Designing a minibinder against ribonuclease VapC

A phenylalanine on one of the target's helices marks this site, with leucines nearby and aspartates along the same helix. The target is ribonuclease VapC from the Rhizobium/Agrobacterium group, and the binder is a 71-residue helical miniprotein. Every structure here is computed, and every gain, loss or tie is a prediction rather than a measurement.

Target sequence: MVKVLFDTNIVIDVLKGVPPASDVLSSYPQRAVSIITWMEVMVGTPGALTDATRDFLRGFQLIGLDENVAEQAVILRQLHRLKLPDAVIWATAKVHGLSLLTRDTKGFPRQHPEIIVPYEV

Starting binder: SPSEKEVEEFAKKFKKLQKKYKSTKELEKEAFKLFRKEFMPGVANSTDPNELFLAKAKFLPFMFRVLERLQ

Modelled complex:
């Protein structure tokens, strides 16, 4: 069974009603998000939908930023000149042996086999 | 995908629910039930967690549109 880490842009696409993003949810029933993605989604959520969005996010395993993830994120930031939030998200996938689902082809080099770009917009 | 007219009609029903249900959690629960009944009848009475999760993934963008109309 394949668990995957959803990058922030995929989760935001779901919340914007982008149809390919909804299809990706169906394709990957074992789902995780980084604490970074959780925070980014919640920051952008209207107050009236805070509880509903929190409930939606409970459909994902929430993976925290521990020392192992932090150390890997530093390495990835240094090697790839990523912004630190992106480095934490990628490090979370690598430390936990997950593929990373993302639309960000400019930030995450595709030659890494754990990086999956499931659709273009 | 619900039309702008369907969003507008749901916004009227949502305002009635806001008057009836005091807690945000109960309001959201009832709005989600109504959404499934009107737009996803195949899962209106579902208790399957995966079906409900996927339905909520469609409910949330719809509700962003509804709340926009209530501004």
């Amino acid at each position: 069974m394949v668990k995957v880490l959803f990058d922030t842009n995929i989760v935001i696409d779901v919340l914007k009603g982008v149809p390919p993003a909804s299809d990706v949810l169906s394709s990957y029933p074992q789902r995780a998000v980084s604490i970074i993605t959780w925070m980014e989604v919640m920051v952008g959520t209207p107050g009236a939908l805070t509880d509903a969005t929190r409930d939606f996010l409970r459909g994902f395993q929430l993976i925290g930023l521990d020392e192992n993830v932090a150390e890997q994120a530093v390495i990835l930031r240094q090697l790839h000149r990523l912004k630190l939030p992106d480095a934490v998200i990628w490090a979370t996938a690598k430390v936990h042996g997950l593929s990373l689902l993302t639309r960000d082809t400019k930030g995450f080099p595709r030659q890494h086999p754990e990086i999956i770009v499931p659709y273009e917009v | 995908s619900p039309s702008e007219k369907e969003v507008e009609e749901f916004a009227k029903k949502f305002k009635k629910l806001q008057k009836k249900y005091k807690s945000t959690k109960e309001l959201e629960k009832e709005a989600f039930k109504l959404f499934r009944k009107e737009f996803m009848p195949g899962v209106a009475n579902s208790t399957d967690p995966n079906e409900l999760f996927l339905a909520k993934a469609k409910f949330l963008p719809f509700m962003f549109r509804v709340l926009e109309r209530l501004q």

The binder's third helix initially lies across target Leu15, Leu25, Leu49 and Phe56, while its second approaches target Asp51 and Ala52. Each mutant is built on the running best, initially this design, and compared with it. All swaps are in the binder.

1. p.Ala57Val + p.Leu60Met + p.Leu67Ser is predicted to be neutral and is not kept. Binder Met60 preserves the leucine's contacts with target Leu15, Ala52 and Phe56 and adds Thr53. Binder Val57 only grazes target Phe56 and its neighbours, while Ser67 retains target Leu49 but loses Ala48. Small gains and losses may cancel.

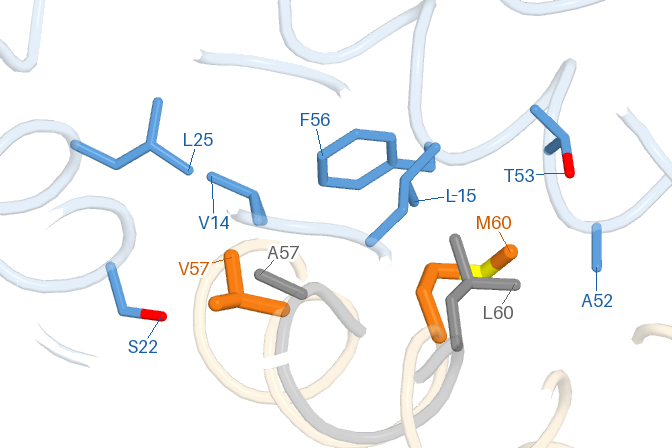
Binder swaps p.Leu60Met and p.Ala57Val near target Leu15, Ala52, Thr53 and Phe56, with old side chains gray, new ones orange and target residues blue. Only one of the repeated predictions is pictured each time, with dashes for its possible hydrogen bonds; the description keeps to bonds found in a majority of the models.

2. p.Phe64Leu is predicted to boost binding and becomes the running best. The binder's phenylalanine rests against target Leu15, Pro46 and Leu49, whereas the leucine only brushes them. Lighter contact does not explain a gain, though a smaller hydrophobic side chain may let the helix settle more comfortably.

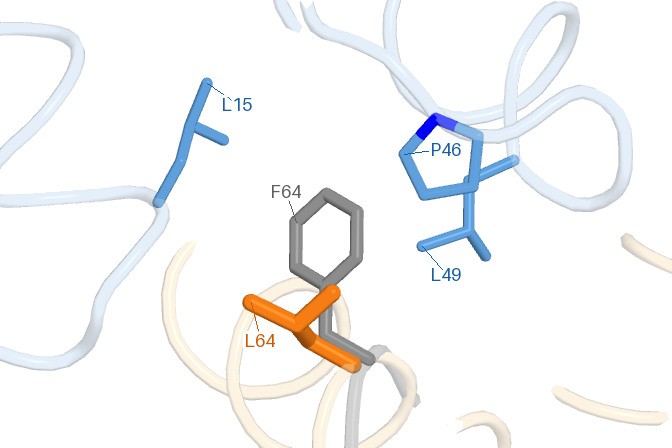
Binder p.Phe64Leu beside target Leu15, Pro46 and Leu49.

3. p.Phe53Ala is predicted to be strongly deleterious and is dropped. Binder Phe53, on the third helix, covers target Leu25, Arg31, Phe56, Gly59 and Phe60. Alanine's methyl group scarcely reaches this patch, so the likely cost is lost hydrophobic burial.

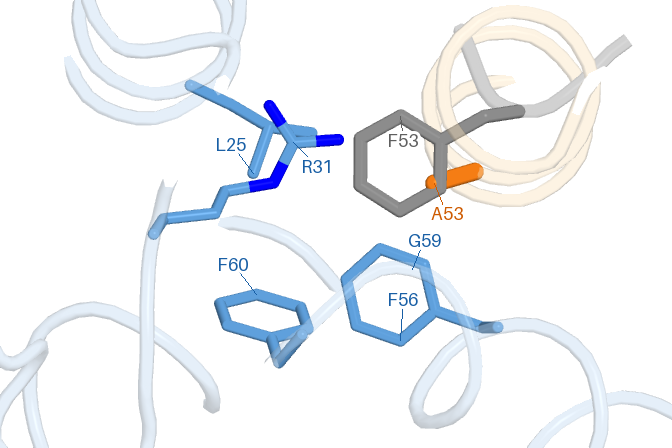
Binder p.Phe53Ala facing target Leu25, Arg31, Phe56, Gly59 and Phe60.

4. With p.Glu28Asp + p.Lys58Ile + p.Pro61Arg, the modelled interface deteriorates sharply, and the running best stands. Binder Asp28 loses the glutamate's contact with target Ala52 and sits near the similarly charged Asp51. Binder Ile58 forfeits a hydrogen bond to target Ser22. Binder Arg61 bonds to the backbone of target Lys16 but gives up the proline's contact with Leu15. Any of these could contribute.

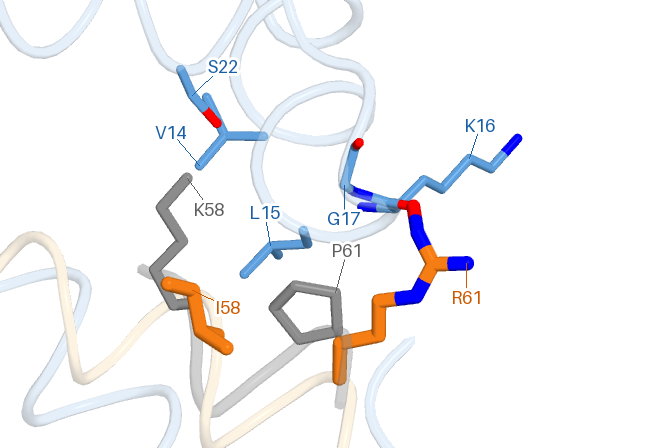
Binder p.Pro61Arg and p.Lys58Ile near target Leu15, Lys16, Gly17 and Ser22.

5. p.Leu67Val is predicted to leave binding much as it is and is not retained. Near the binder's C-terminus, both side chains lean on target Ala48 and Leu49, so the shorter one apparently suffices for this loop.

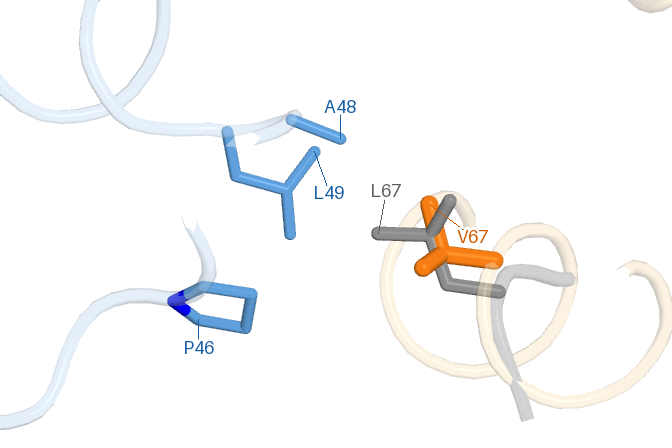
Binder p.Leu67Val beside target Pro46, Ala48 and Leu49.

6. For p.Glu9Lys the prediction is again neutral, and the swap is set aside. Neither side chain at this position on the binder's first helix has lasting contact with the target, which probably explains why reversing the charge matters so little.

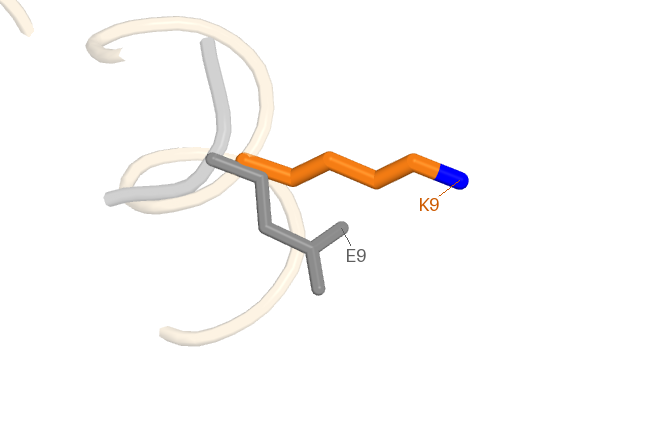
Binder p.Glu9Lys, with no target residue close enough to be drawn.

7. p.Phe53Leu is predicted to be neutral, so the running best holds. Unlike alanine, leucine reaches the whole target patch that the phenylalanine covers, suggesting that the position needs hydrophobic bulk but not an aromatic ring. Binder Lys56 also loses its salt bridge to target Asp55, with no evident net cost.

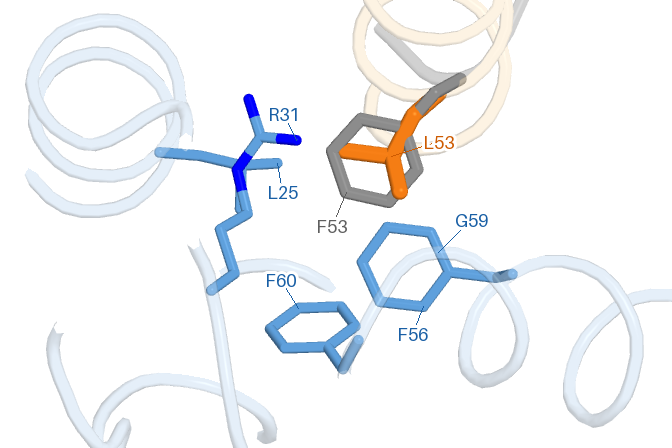
Binder p.Phe53Leu facing target Leu25, Arg31, Phe56, Gly59 and Phe60.

8. p.Ala57Gly + p.Leu60Ile leaves the modelled interface about as good and is not adopted. Binder Ile60 meets target Leu15, Ala52 and Phe56 just as leucine does. Binder Ala57 only skims target Val14, Leu25 and Phe56 in the running best, so glycine has little contact to lose.

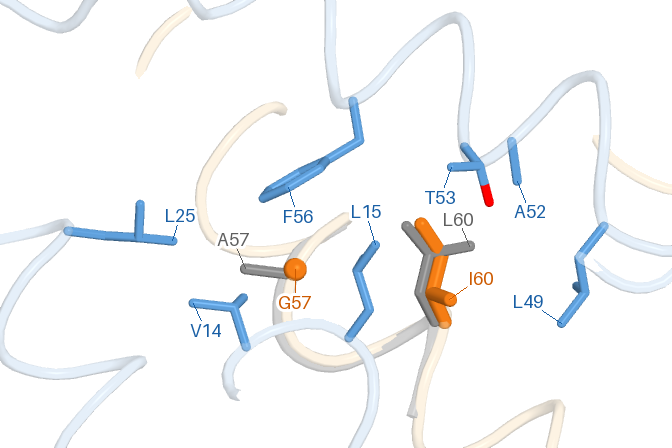
Binder p.Leu60Ile and p.Ala57Gly near target Val14, Leu15, Ala52 and Phe56.

9. p.Leu60Gln + p.Leu64Phe is predicted to destabilize the complex severely and is discarded. The binder can no longer be placed reliably, so there are no new contacts to read. Restoring Phe64 makes this the starting binder plus Gln60, which points to the glutamine. Its polar amide is probably ill suited to the space between target Leu15, Ala52 and Phe56.

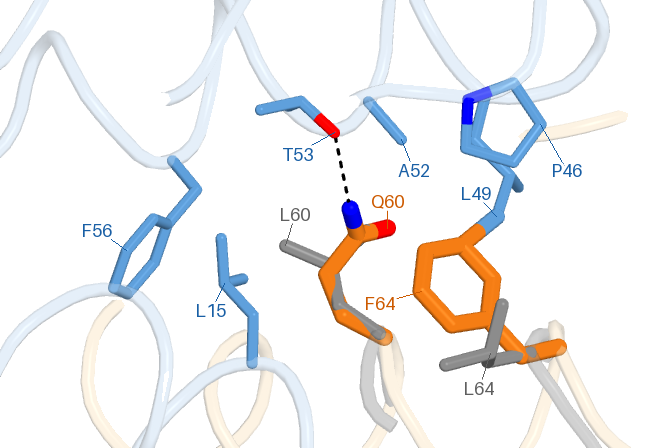
Binder p.Leu60Gln and p.Leu64Phe with target Leu15, Pro46, Leu49, Ala52 and Phe56.

10. p.Met63Phe makes no appreciable predicted difference and is not kept. Methionine and phenylalanine both lie against target Leu49, and the ring finds no further partner. Elsewhere, binder Leu54 gains target Ser26 while binder Lys58 loses its hydrogen bond to target Ser22.

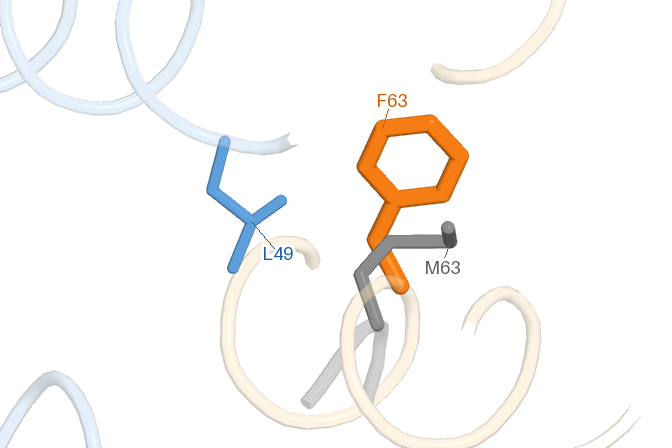
Binder p.Met63Phe beside target Leu49.

11. p.Lys56Met + p.Ala57Ile is predicted to diminish binding and is dropped. Binder Met56 stays against target Phe56 but cannot form a salt bridge with Asp55, although that bridge seemed dispensable in mutant 7. Binder Ile57 presses on target Val14 and Leu25 and loses touch with Phe56. Its bulk may displace the helix, but the swaps cannot be separated.

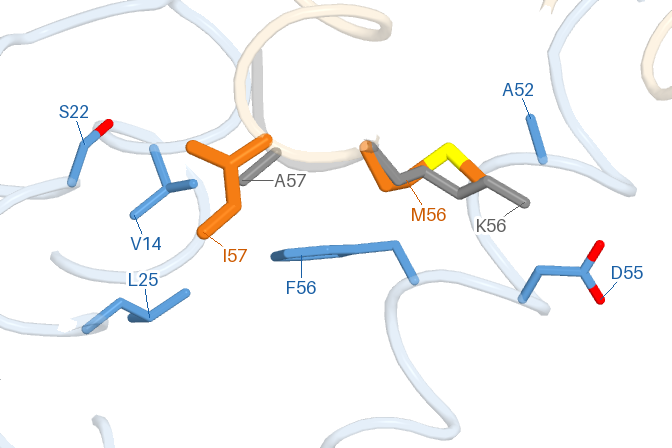
Binder p.Ala57Ile and p.Lys56Met near target Val14, Leu25, Asp55 and Phe56.

12. With p.Thr24Gln + p.Lys25Arg + p.Phe53Ile, the modelled interface improves, giving a new running best. On the binder's second helix, Gln24 trades contact with target Asp51 for a hydrogen bond to the Ala48 backbone. Binder Arg25 lies against target Asp51, which lysine only grazes, and forms a salt bridge with Asp55, despite the nearby positive Arg58. Binder Glu28 gains a bond to the target's Asp51 backbone, while Ile53 retains only target Phe56 and Gly59. The new polar contacts plausibly drive the gain, but no swap is isolated.

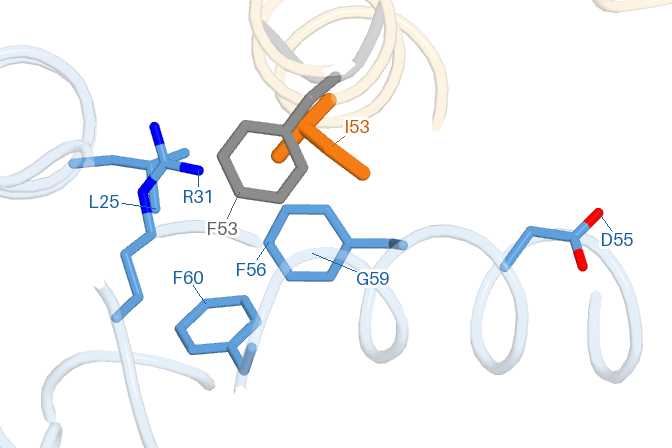
Binder p.Phe53Ile facing target Leu25, Arg31, Phe56, Gly59 and Phe60.

13. p.Phe59Val + p.Pro61Ile is predicted to be neutral and is not carried forward. Binder Val59 loses a marginal contact with target Ala52, and Ile61 keeps target Leu15 and Gly17 but not Lys16. Binder Arg25 loses its salt bridge, perhaps offset by new second-helix contacts with target Gly47, Ala48 and Thr50.

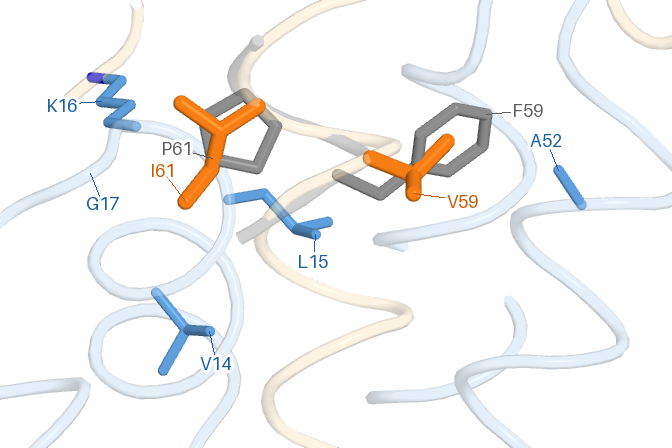
Binder p.Pro61Ile and p.Phe59Val near target Leu15, Lys16, Gly17 and Ala52.

14. p.Gln24Glu + p.Lys56Arg + p.Leu60Arg is predicted to destabilize the complex, leaving the running best in place. Binder Glu24 loses the bond to target Ala48 and brings negative charge near Asp51. Binder Arg56 preserves the salt bridge to target Asp55. Binder Arg60 hydrogen-bonds to target Thr53 and the Leu15 backbone but abandons Ala52 and Phe56. Repulsion and lost hydrophobic contact are both plausible causes.

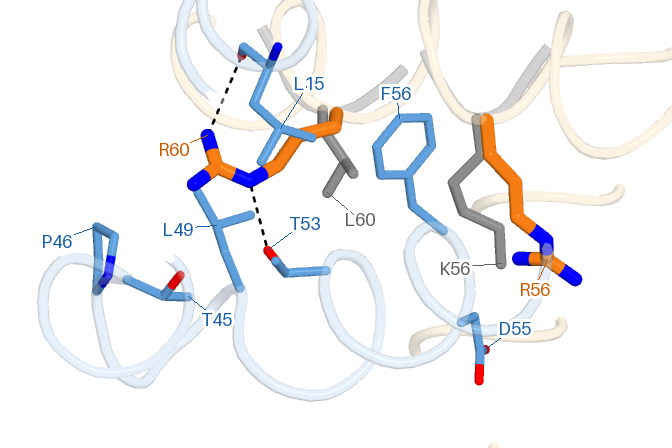
Binder p.Leu60Arg and p.Lys56Arg near target Leu15, Leu49, Thr53, Asp55 and Phe56.

15. p.Glu28Phe + p.Met63Trp is predicted to diminish binding greatly and is discarded. Binder Glu28 hydrogen-bonds to the backbone of target Asp51 and Ala52, which phenylalanine's side chain cannot do, and the ring touches only Ala52. Binder Trp63 keeps the contact with target Leu49. Losing the glutamate seems the likelier cause, though tryptophan's bulk may contribute.

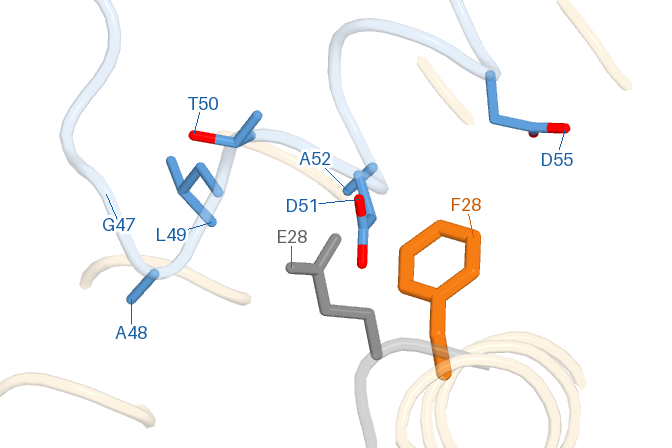
Binder p.Glu28Phe beside target Leu49, Asp51 and Ala52.

16. p.Pro2Phe + p.Lys56Ser is predicted to be beneficial, and both swaps enter the running best. Binder position 2, in the N-terminal loop, stays clear of the target either way. Binder Ser56 still touches target Phe56 but gives up the lysine's contact with Ala52 and salt bridge to Asp55. These contacts do not explain the gain, and neither swap can be credited alone.

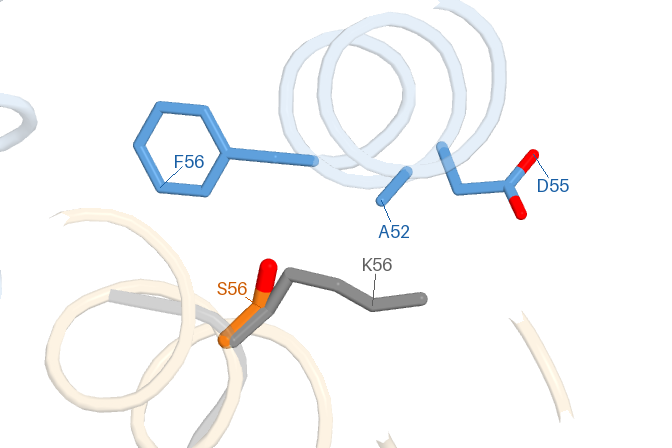
Binder p.Lys56Ser near target Ala52, Asp55 and Phe56.

17. With p.Leu54Asp + p.Ala57Ser + p.Met63Phe, the modelled interface deteriorates markedly, and the mutant is not kept. Binder Leu54 rests on target Leu25 and Ser26, whereas aspartate engages neither. Binder Ser57 skims the same residues as alanine, and Phe63, neutral in mutant 10, still meets target Leu49. That makes replacing a hydrophobic contact with a charge at position 54 the leading suspect.

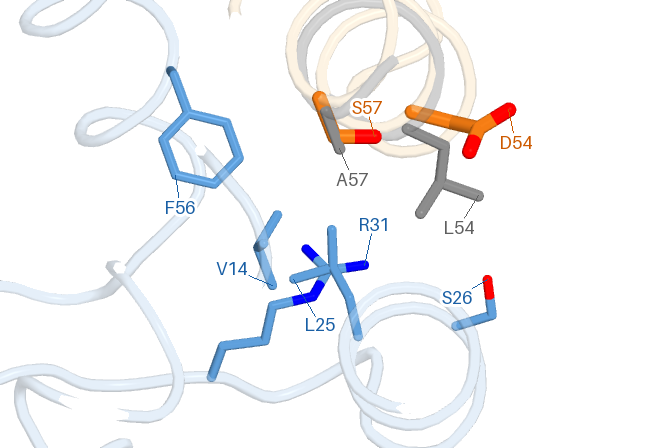
Binder p.Ala57Ser and p.Leu54Asp near target Val14, Leu25, Ser26 and Phe56.

The best design overall is mutant 16, carrying p.Pro2Phe + p.Thr24Gln + p.Lys25Arg + p.Phe53Ile + p.Lys56Ser + p.Phe64Leu. It is predicted to bind far better than the start, and its interface is modelled with confidence.

Final binder: SFSEKEVEEFAKKFKKLQKKYKSQRELEKEAFKLFRKEFMPGVANSTDPNELILASAKFLPFMLRVLERLQ

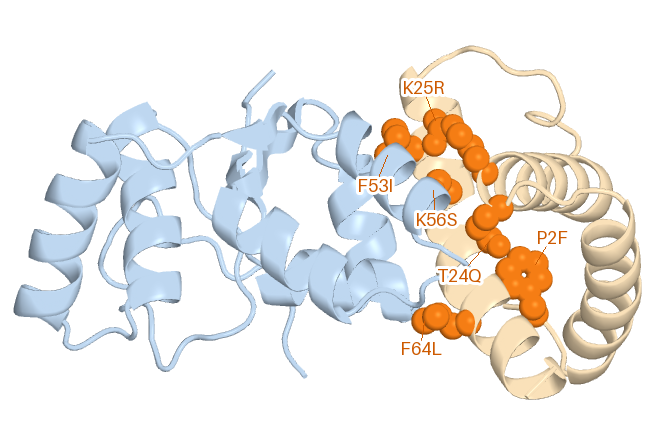
The final complex, with the target pale blue, the binder pale orange and side chains that differ from the start as orange spheres.

Against this target, the predictions favor a hydrophobic stripe on the binder's third helix. Position 53 suits isoleucine, leucine or phenylalanine over target Phe56 and Gly59, and position 60 suits leucine, isoleucine or methionine between target Leu15, Ala52 and Phe56. Leucine is favored at binder position 54, beside target Leu25, and is preferred to phenylalanine at 64, beside target Pro46 and Leu49. Binder positions 63 and 67 accept varied hydrophobic side chains against target Leu49, and 56 needs no salt bridge.

On the second helix, the predictions favor binder Gln24 and Glu28 bonding to the target backbone at Ala48, Asp51 and Ala52, with binder Arg25 pairing with target Asp51 and Asp55 in the final model. The clearest things to avoid are alanine at binder position 53 and a polar side chain at 60. Replacing binder Glu28, placing acids at 24 or 54, and putting isoleucine at 57 also look unfavorable, though each is seen only alongside other swaps.